# Design review: an antibody Fv against a DUF951 protein

The target is a DUF951 domain-containing protein from Chloroflexota, and the binding site spans strands and neighbouring loops.

Target sequence: MTQLDIQVDDVVHLRKQHPCGGWQWRVFRIGADIGIVCLTCHRRLMLPRHKFRKAIKTIEHRRSAQPENGDSLLLSESSTSGNP

Starting Fv: VH: QVQLVESGGGVVRPGRSLRLSCAASGFTFSENVMNWVRQAPGKGLEWVAYINAYSSKAYYRDSVKGRFTISRDDSKNTLYLQMNSLRTEDTAVYYCARKALSYIPGLGIVSIMDVWGLGTTVTVSS VL: DIVMTQSPLSLSVTPGEPASISCRSSQSLLQDGVGDDLDWYLQKPGHSPQLLIYLSSNRFSGVPDRFSGSGSGTEYTLKISRVEAEDVGVYYCMQNLQDPYTFGQGTKLEIK

Backbone model:
């Protein structure tokens, strides 16, 4: 619960919809704060780690060139759906 | 090749309408924020409107609000600008530009207008 | 709206010599933790604009390293270390922070 396994380029689905109508954000920076960019309107947001952890519904890792097909063990099986 | 090609410009009298199109190829059109930027003869660049990725939500400069409508058809990879109630000050070359995410290692992701079309000319004269 | 002011508006340079173009914004373009949302464009005669520099100091793909950008907050500079004939055209700064996106007036670069 206290550990967050995220990487730069991950796509996160947040629990709360952005005012632009978007739900998905790409992680562009990991440090004391987490940098995310809205994939719908391209606006950037910096969140403290604790707020980011509370905001996440699902995480999809995106480092592979073929996340859906080539290597499901690595990336295509990330929690993109958020369905429990 | 990534490419944007505008069409639909022409010469019209004030108060008339024109519809501009921008055909996109070589990239995933739906992922991009799309823009219209214009340039009056002998003048600088002026942003007109953008429409969000995957969306019909659009934003306009004040001088065109209520007269111009930006739209997109992602199934046809095409951006549109419907221009109503045209005025002489709308005379310009109109450029289509994609605003794409670009990753900068270590610092972040920015949205930049990295690809522009060749432009289409709109002349509004009495 | 964020007003972008360029200086000079016109510049005549001997080939091989440096050039410097300034851009000032009416409010800060710095996004804490991200950088400055300031882009530079070149419009060569008869062509559409092309991106040179993004996030104040990052060269776009294919842009020669004689181009460099710097500055932060409200003041930005584009430098060309050695001007070449192909560098002629009009240079624009643009703020990429918030709508409406706004450009400077342009700086026309000519060869002496």
């Amino acid at each position: 619960m206290t550990q967050l396994d995220i990487q730069v380029d991950d796509v996160v689905h947040l629990r709360k919809q952005h005012p632009c109508g978007g739900w998905q954000w790409r992680v562009f920076r990991i440090g004391a704060d987490i940098g995310i960019v809205c994939l719908t309107c391209h606006r950037r947001l910096m969140l403290p780690r604790h707020k980011f952890r509370k905001a996440i519904k699902t995480i999809e890792h995106r480092r592979s060139a073929q996340p859906e097909n080539g290597d499901s063990l690595l990336l295509s099986e990330s929690s993109t759906s958020g369905n429990p | 090749q990534v490419q944007l090609v505008e069409s639909g410009g022409g010469v019209v009298r004030p108060g008339r309408s024109l519809r501009l199109s921008c055909a996109a190829s070589g990239f995933t059109f739906s992922e991009n924020v799309m823009n219209w930027v214009r340039q009056a003869p002998g003048k600088g660049l002026e942003w007109v409107a953008y429409i969000n990725a995957y969306s019909s939500k659009a934003y306009y400069r004040d001088s065109v609000k209520g007269r111009f409508t930006i739209s997109r058809d992602d199934s046809k990879n095409t951006l549109y600008l419907q221009m109503n109630s045209l005025r002489t000050e709308d005379t310009a070359v109109y450029y289509c530009a994609r605003k794409a995410l670009s990753y900068i290692p270590g610092l972040g992701i920015v949205s930049i207008m990295d690809v522009w079309g060749l432009g289409t000319t709109v002349t509004v004269s009495s | 709206d964020i007003v972008m002011t360029q200086s000079p508006l016109s510049l005549s340079v001997t080939p091989g010599e440096p050039a410097s173009i300034s851009c000032r914004s009416s409010q800060s373009l710095l996004q804490d933790g991200v950088g400055d949302d300031l882009d530079w464009y070149l419009q060569k005669p008869g062509h559409s604009p092309q991106l040179l520099i993004y996030l104040s100091s990052n060269r776009f793909s294919g842009v020669p390293d004689r181009f460099s950008g710097s500055g932060s907050g409200t003041e930005y500079t584009l430098k060309i270390s050695r001007v070449e004939a192909e560098d002629v055209g009009v240079y624009y700064c643009m703020q990429n922070l918030q709508d409406p996106y706004t450009f400077g007036q342009g700086t026309k670069l000519e060869i002496k």

The target's strands contribute D9, R26, F28, R29, V37, H42, R44, L45 and M46, and its loops add P19, C20, L39, T40 and C41. Numbering is sequential along each chain. All structures and outcomes here are computed predictions, with no experiment behind them. Each mutant is built on and compared with the reference, meaning the best design so far.

## CDR-H3 and the surrounding loops

With S to L at heavy-chain position 111 and G to D at light-chain position 33, predicted binding is impaired. In the reference, heavy-chain S111 hydrogen-bonds to and rests against target H42, while the backbone of light-chain G33 bonds to target R29. The mutant cannot be placed reliably, and either mutation could be responsible.

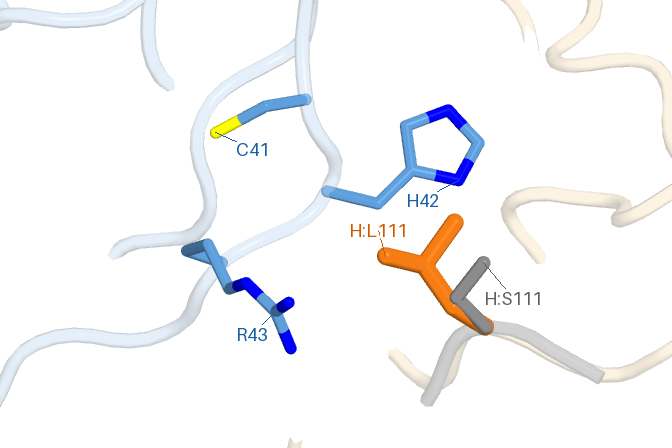
S to L at heavy-chain position 111 beside target C41, H42 and R43, with the old side chain gray, the new one orange and the target blue. Only one of the repeated predictions is pictured each time, with dashes for its possible hydrogen bonds; the text follows the consensus of the predictions, so the two can differ.

L to V at heavy-chain position 107 leaves predicted binding about the same. The leucine only grazes target F28 and R29. With valine, the pose shifts and this residue's backbone bonds to R29, for no clear benefit, so leucine stays.

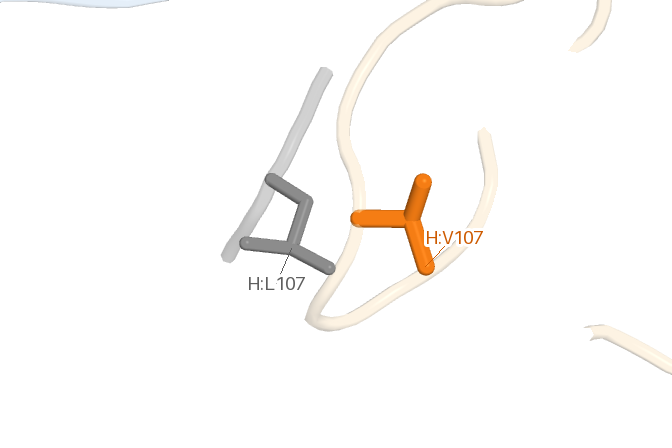
L to V at heavy-chain position 107, with the old binder laid onto the new pose.

The model says S to Y at heavy-chain position 111 weakens the interface. No dependable pose emerges once the serine against target H42 is replaced. This single mutation suggests that the spot suits a small hydroxyl side chain and lacks room for a ring.

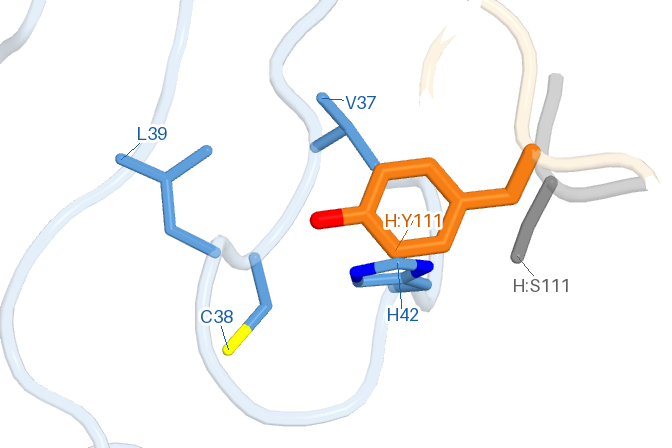
S to Y at heavy-chain position 111, overlaid near target V37, L39 and H42.

The binder with Y to F at heavy-chain position 54 and L to N at heavy-chain position 101 is predicted to underperform the reference. The tyrosine hardly reaches target L39, whereas the leucine lies against target V37 and H42. Losing that nonpolar packing is a plausible cause, though the mutant's pose is uncertain and the mutations are not separated.

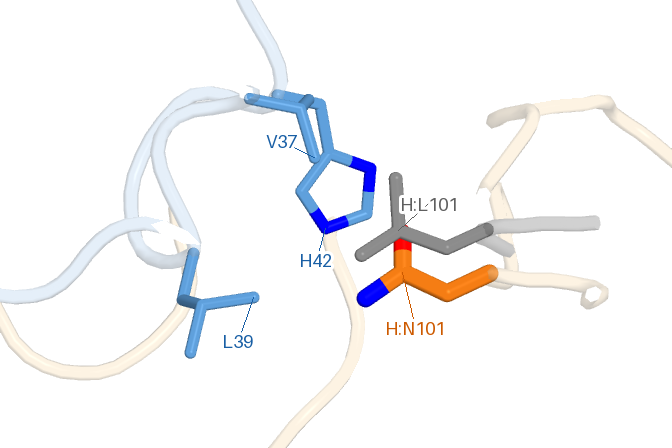
L to N at heavy-chain position 101, overlaid near target V37, L39 and H42.

## CDR-L1 and CDR-H1

D to Y at light-chain position 36 is predicted to roughly preserve the reference's affinity. Neither residue keeps a steady contact with the target, which may explain why such different chemistry matters so little. The aspartate is retained.

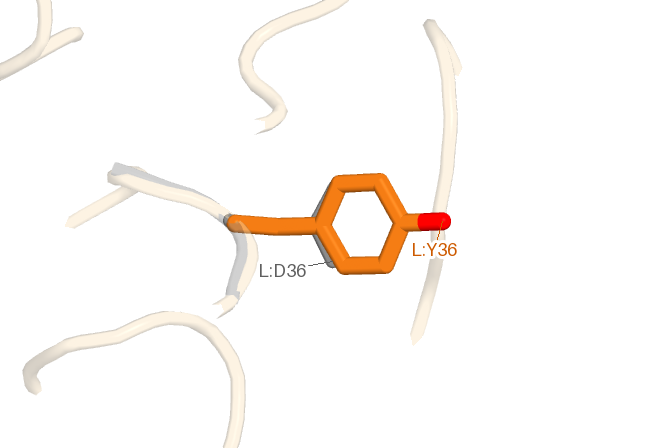
D to Y at light-chain position 36, with the old binder laid onto the new pose.

Under E to R at heavy-chain position 31 and V to F at heavy-chain position 33, modelled binding is impaired. The glutamate has a backbone hydrogen bond to target H42, and the valine nestles against target C41 and H42. Phenylalanine may crowd that spot, or arginine may be unwelcome near an arginine-rich site; the mutant offers no trustworthy pose to examine.

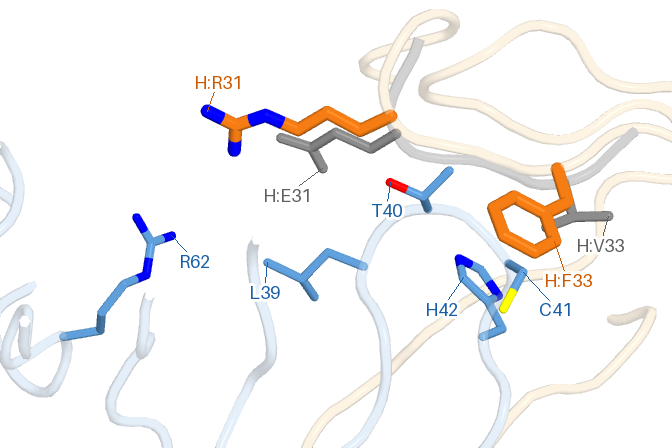
E to R at heavy-chain position 31 and V to F at position 33, overlaid near target T40, C41 and H42.

Pairing E to R at heavy-chain position 31 with L to Q at heavy-chain position 101 weakens predicted binding. The complex is again poorly defined. Glutamine puts a polar amide where leucine covers target V37 and H42, but the charge reversal, shared with the previous mutant, could also be to blame.

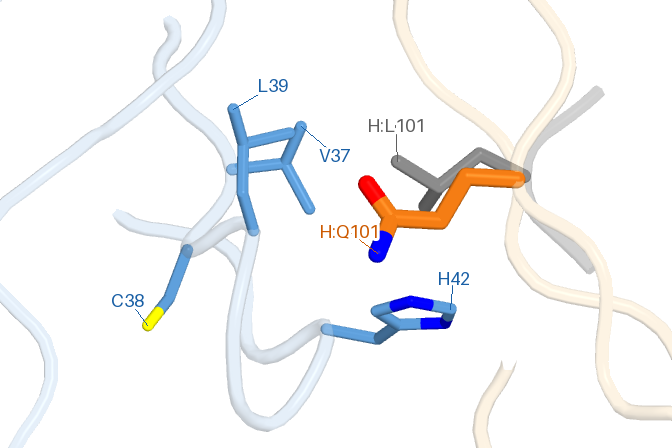
L to Q at heavy-chain position 101, overlaid near target V37, L39 and H42.

## The target's F28 face and T40 loop

The model finds that A to R at heavy-chain position 53 with I to G at heavy-chain position 109 weakens the interface. The alanine sits against target T40, their backbones hydrogen-bonded, and the isoleucine covers target R26, F28 and V37. Added bulk at one site or lost packing at the other could explain why the mutant finds no clear pose.

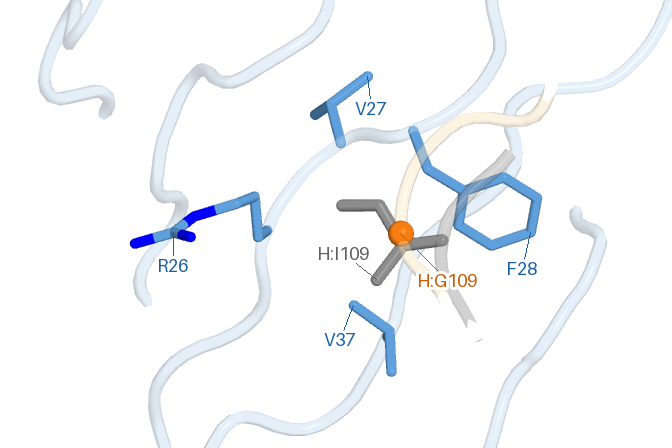
I to G at heavy-chain position 109, overlaid near target R26, F28 and V37.

The binder with I to Y at heavy-chain position 109 and V to L at light-chain position 34 is predicted to outbind the reference by a wide margin. The tyrosine gives up isoleucine's contacts with target V37 and R44, but still lies against R26 and F28 and adds a hydrogen bond to D9. The leucine keeps valine's contacts with target R44 and M46, extends to F28 and L45, and makes a backbone bond to R44.

Elsewhere, light-chain Y101 gains a hydrogen bond to target R43, and light-chain D37 loses its salt bridge to target R44. Fuller coverage around F28 and the new bond to D9 plausibly drive the gain, though neither mutation can be credited alone. Both enter the reference.

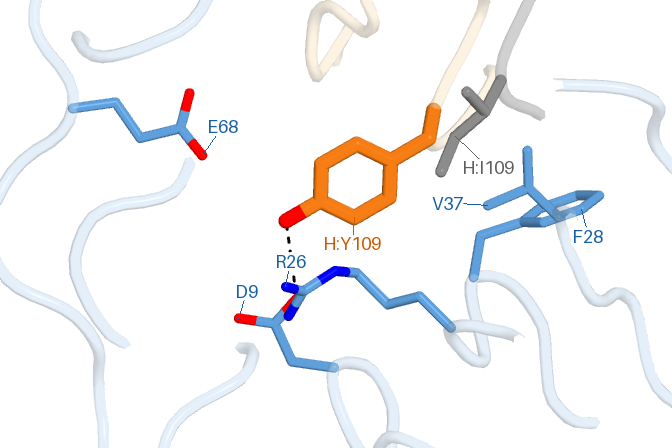
I to Y at heavy-chain position 109, with target D9, R26, F28 and V37.

L to E at heavy-chain position 101 with L to I at heavy-chain position 107 is predicted to reduce affinity sharply against this reference. Heavy-chain L107 only skims target F28, R29 and R44, so suspicion falls mainly on the charge introduced against V37 and H42, since burying a carboxylate is costly. No reliable pose is available to confirm this.

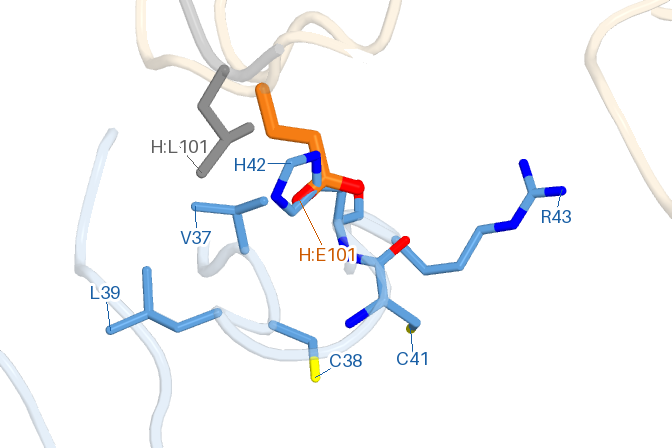
L to E at heavy-chain position 101, overlaid near target V37, C41 and H42.

With A to H at heavy-chain position 53 and G to W at heavy-chain position 108, predicted binding is severely impaired. The alanine fits closely against target T40, and the glycine brushes target F28. The mutant's placement is unresolved; the rings may not fit, or CDR-H3 may need glycine's flexibility.

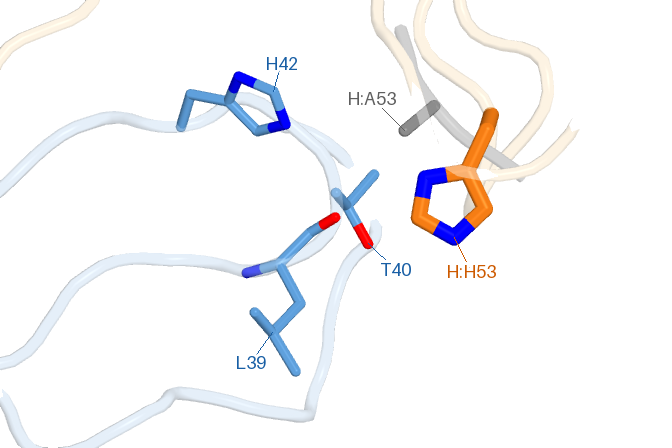
A to H at heavy-chain position 53, overlaid near target L39, T40 and H42.

## The rim around target C41, H42 and R43

N to S at heavy-chain position 32 strengthens predicted binding and is carried forward. Both residues make only marginal contact with target H42. The pose shifts and heavy-chain K99 loses a backbone hydrogen bond to H42, so the contacts do not explain the gain.

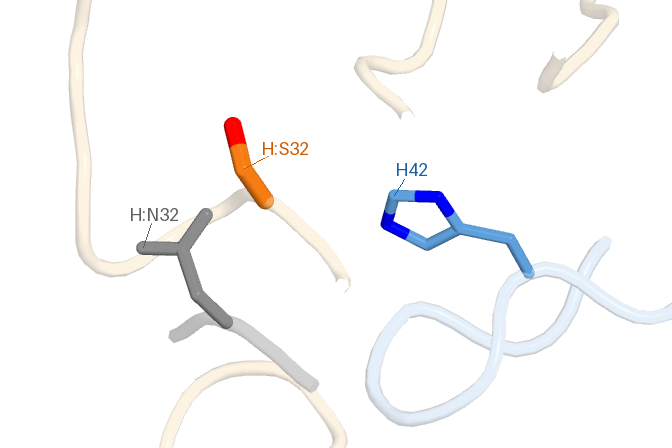
N to S at heavy-chain position 32, beside target H42.

According to the model, Y to R at heavy-chain position 50 with Y to N at light-chain position 54 strengthens the interface. The heavy-chain residue trades a glancing contact with target R43 for one with C41, while the light-chain framework residue has no lasting contact in either form. The pose moves, and light-chain Y101 loses its bond to target R43. Both mutations join the reference, although the contacts offer no clear reason for the improvement.

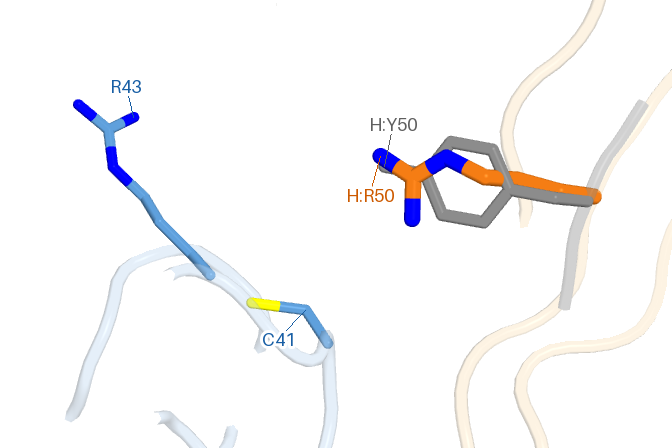
Y to R at heavy-chain position 50, beside target C41 and R43.

The binder with R to W at heavy-chain position 50 and D to F at light-chain position 32 is expected to underperform the reference. Tryptophan presses on target C41 more fully than arginine does, and heavy-chain N52 gains a hydrogen bond to the backbone of target C20. The light-chain residue remains at the fringe of target M46. These contacts leave the loss unexplained, a reminder that more contact need not mean a better design.

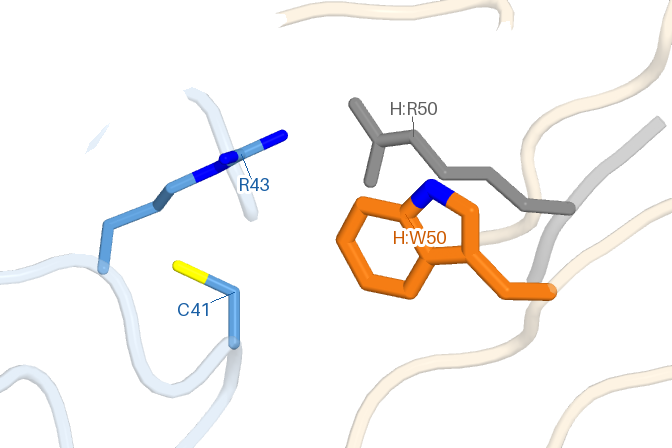
R to W at heavy-chain position 50, beside target C41 and R43.

## CDR-H3 and CDR-L1 across the strands

Y to W at heavy-chain position 109 is predicted to keep affinity near that of the reference. Both rings lie against target D9, R26 and F28 and hydrogen-bond to D9, although tryptophan lacks the backbone bond to R44 that tyrosine makes in the current reference. An aromatic hydrogen-bond donor seems to serve either way, and tyrosine stays.

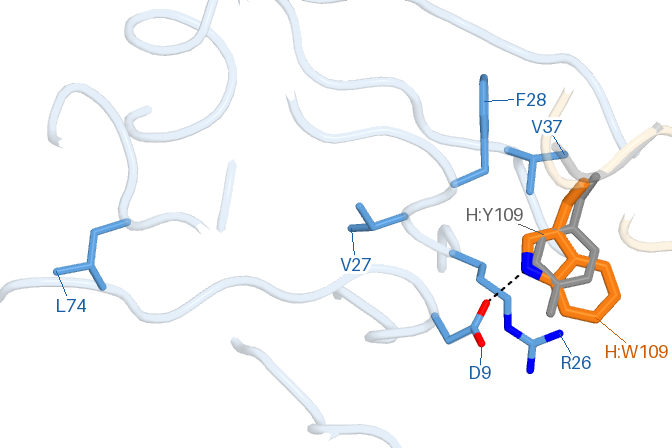
Y to W at heavy-chain position 109, with target D9, R26, F28 and V37.

Under L to S at heavy-chain position 101 and L to Y at light-chain position 34, computed binding is greatly impaired. Serine is probably too small and polar to replace leucine against target V37 and H42, and tyrosine may overfill the space among target F28, R44, L45 and M46. No convincing pose results, and either mutation may contribute.

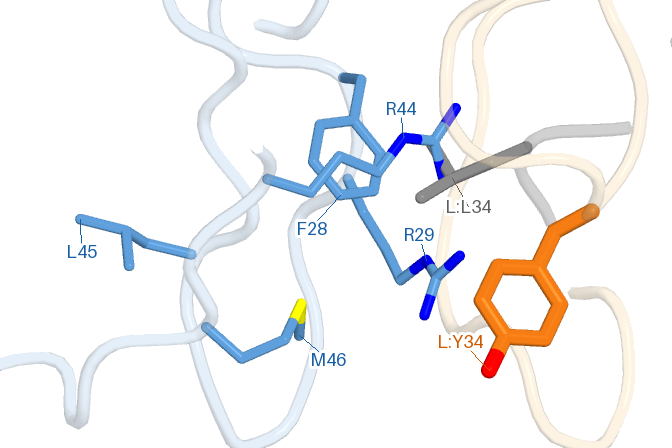
L to Y at light-chain position 34, with target F28, R44, L45 and M46.

S to Q at heavy-chain position 111 with L to Y at light-chain position 34 weakens predicted binding drastically. Both enlarge well-seated residues, the serine at target H42 and the leucine by target F28 and M46, and the mutant has no well-defined pose. The tyrosine is suspect because it recurs, but it is never tested alone.

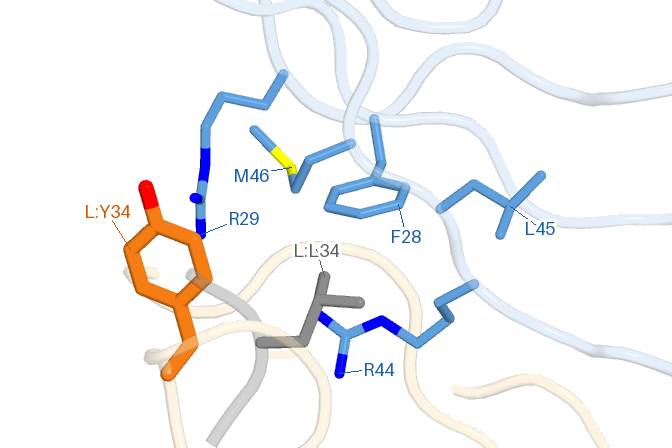
L to Y at light-chain position 34, overlaid on the reference pose near target F28, R44 and M46.

## The interface as a whole

The best design carries heavy-chain S32, R50 and Y109 with light-chain L34 and N54. Its interface is modelled with confidence, and it is predicted to bind far better than the starting Fv.

Best design: VH: QVQLVESGGGVVRPGRSLRLSCAASGFTFSESVMNWVRQAPGKGLEWVARINAYSSKAYYRDSVKGRFTISRDDSKNTLYLQMNSLRTEDTAVYYCARKALSYIPGLGYVSIMDVWGLGTTVTVSS VL: DIVMTQSPLSLSVTPGEPASISCRSSQSLLQDGLGDDLDWYLQKPGHSPQLLINLSSNRFSGVPDRFSGSGSGTEYTLKISRVEAEDVGVYYCMQNLQDPYTFGQGTKLEIK

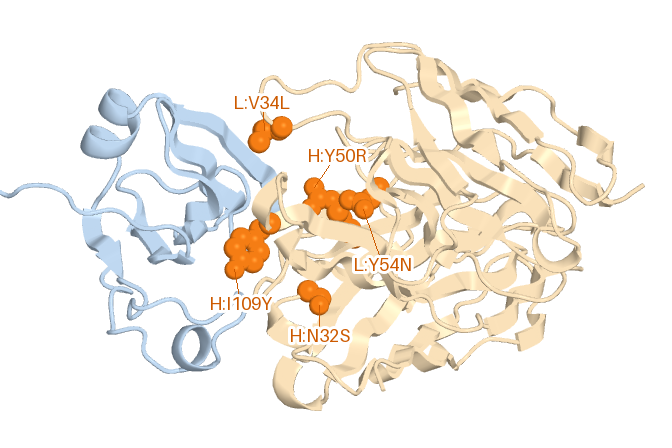
The whole complex, with the target pale blue, the binder pale orange and side chains that differ from the start as orange spheres.

On the target's F28 face, the predictions favor an aromatic donor, Y or W, at heavy-chain position 109 to reach target D9, together with leucine at light-chain position 34. Around target V37, T40 and H42, they favor keeping the heavy chain's nonpolar L101 and V33, small A53 and small, polar S111. They also favor heavy-chain S32 and the pairing of heavy-chain R50 with light-chain N54, for reasons the contacts do not reveal.

The clearest thing to avoid is bulk at heavy-chain position 111. On the evidence of paired mutations only, the predictions also discourage polar or charged residues at heavy-chain position 101, large ones at heavy-chain position 53, arginine at heavy-chain position 31 and tyrosine at light-chain position 34.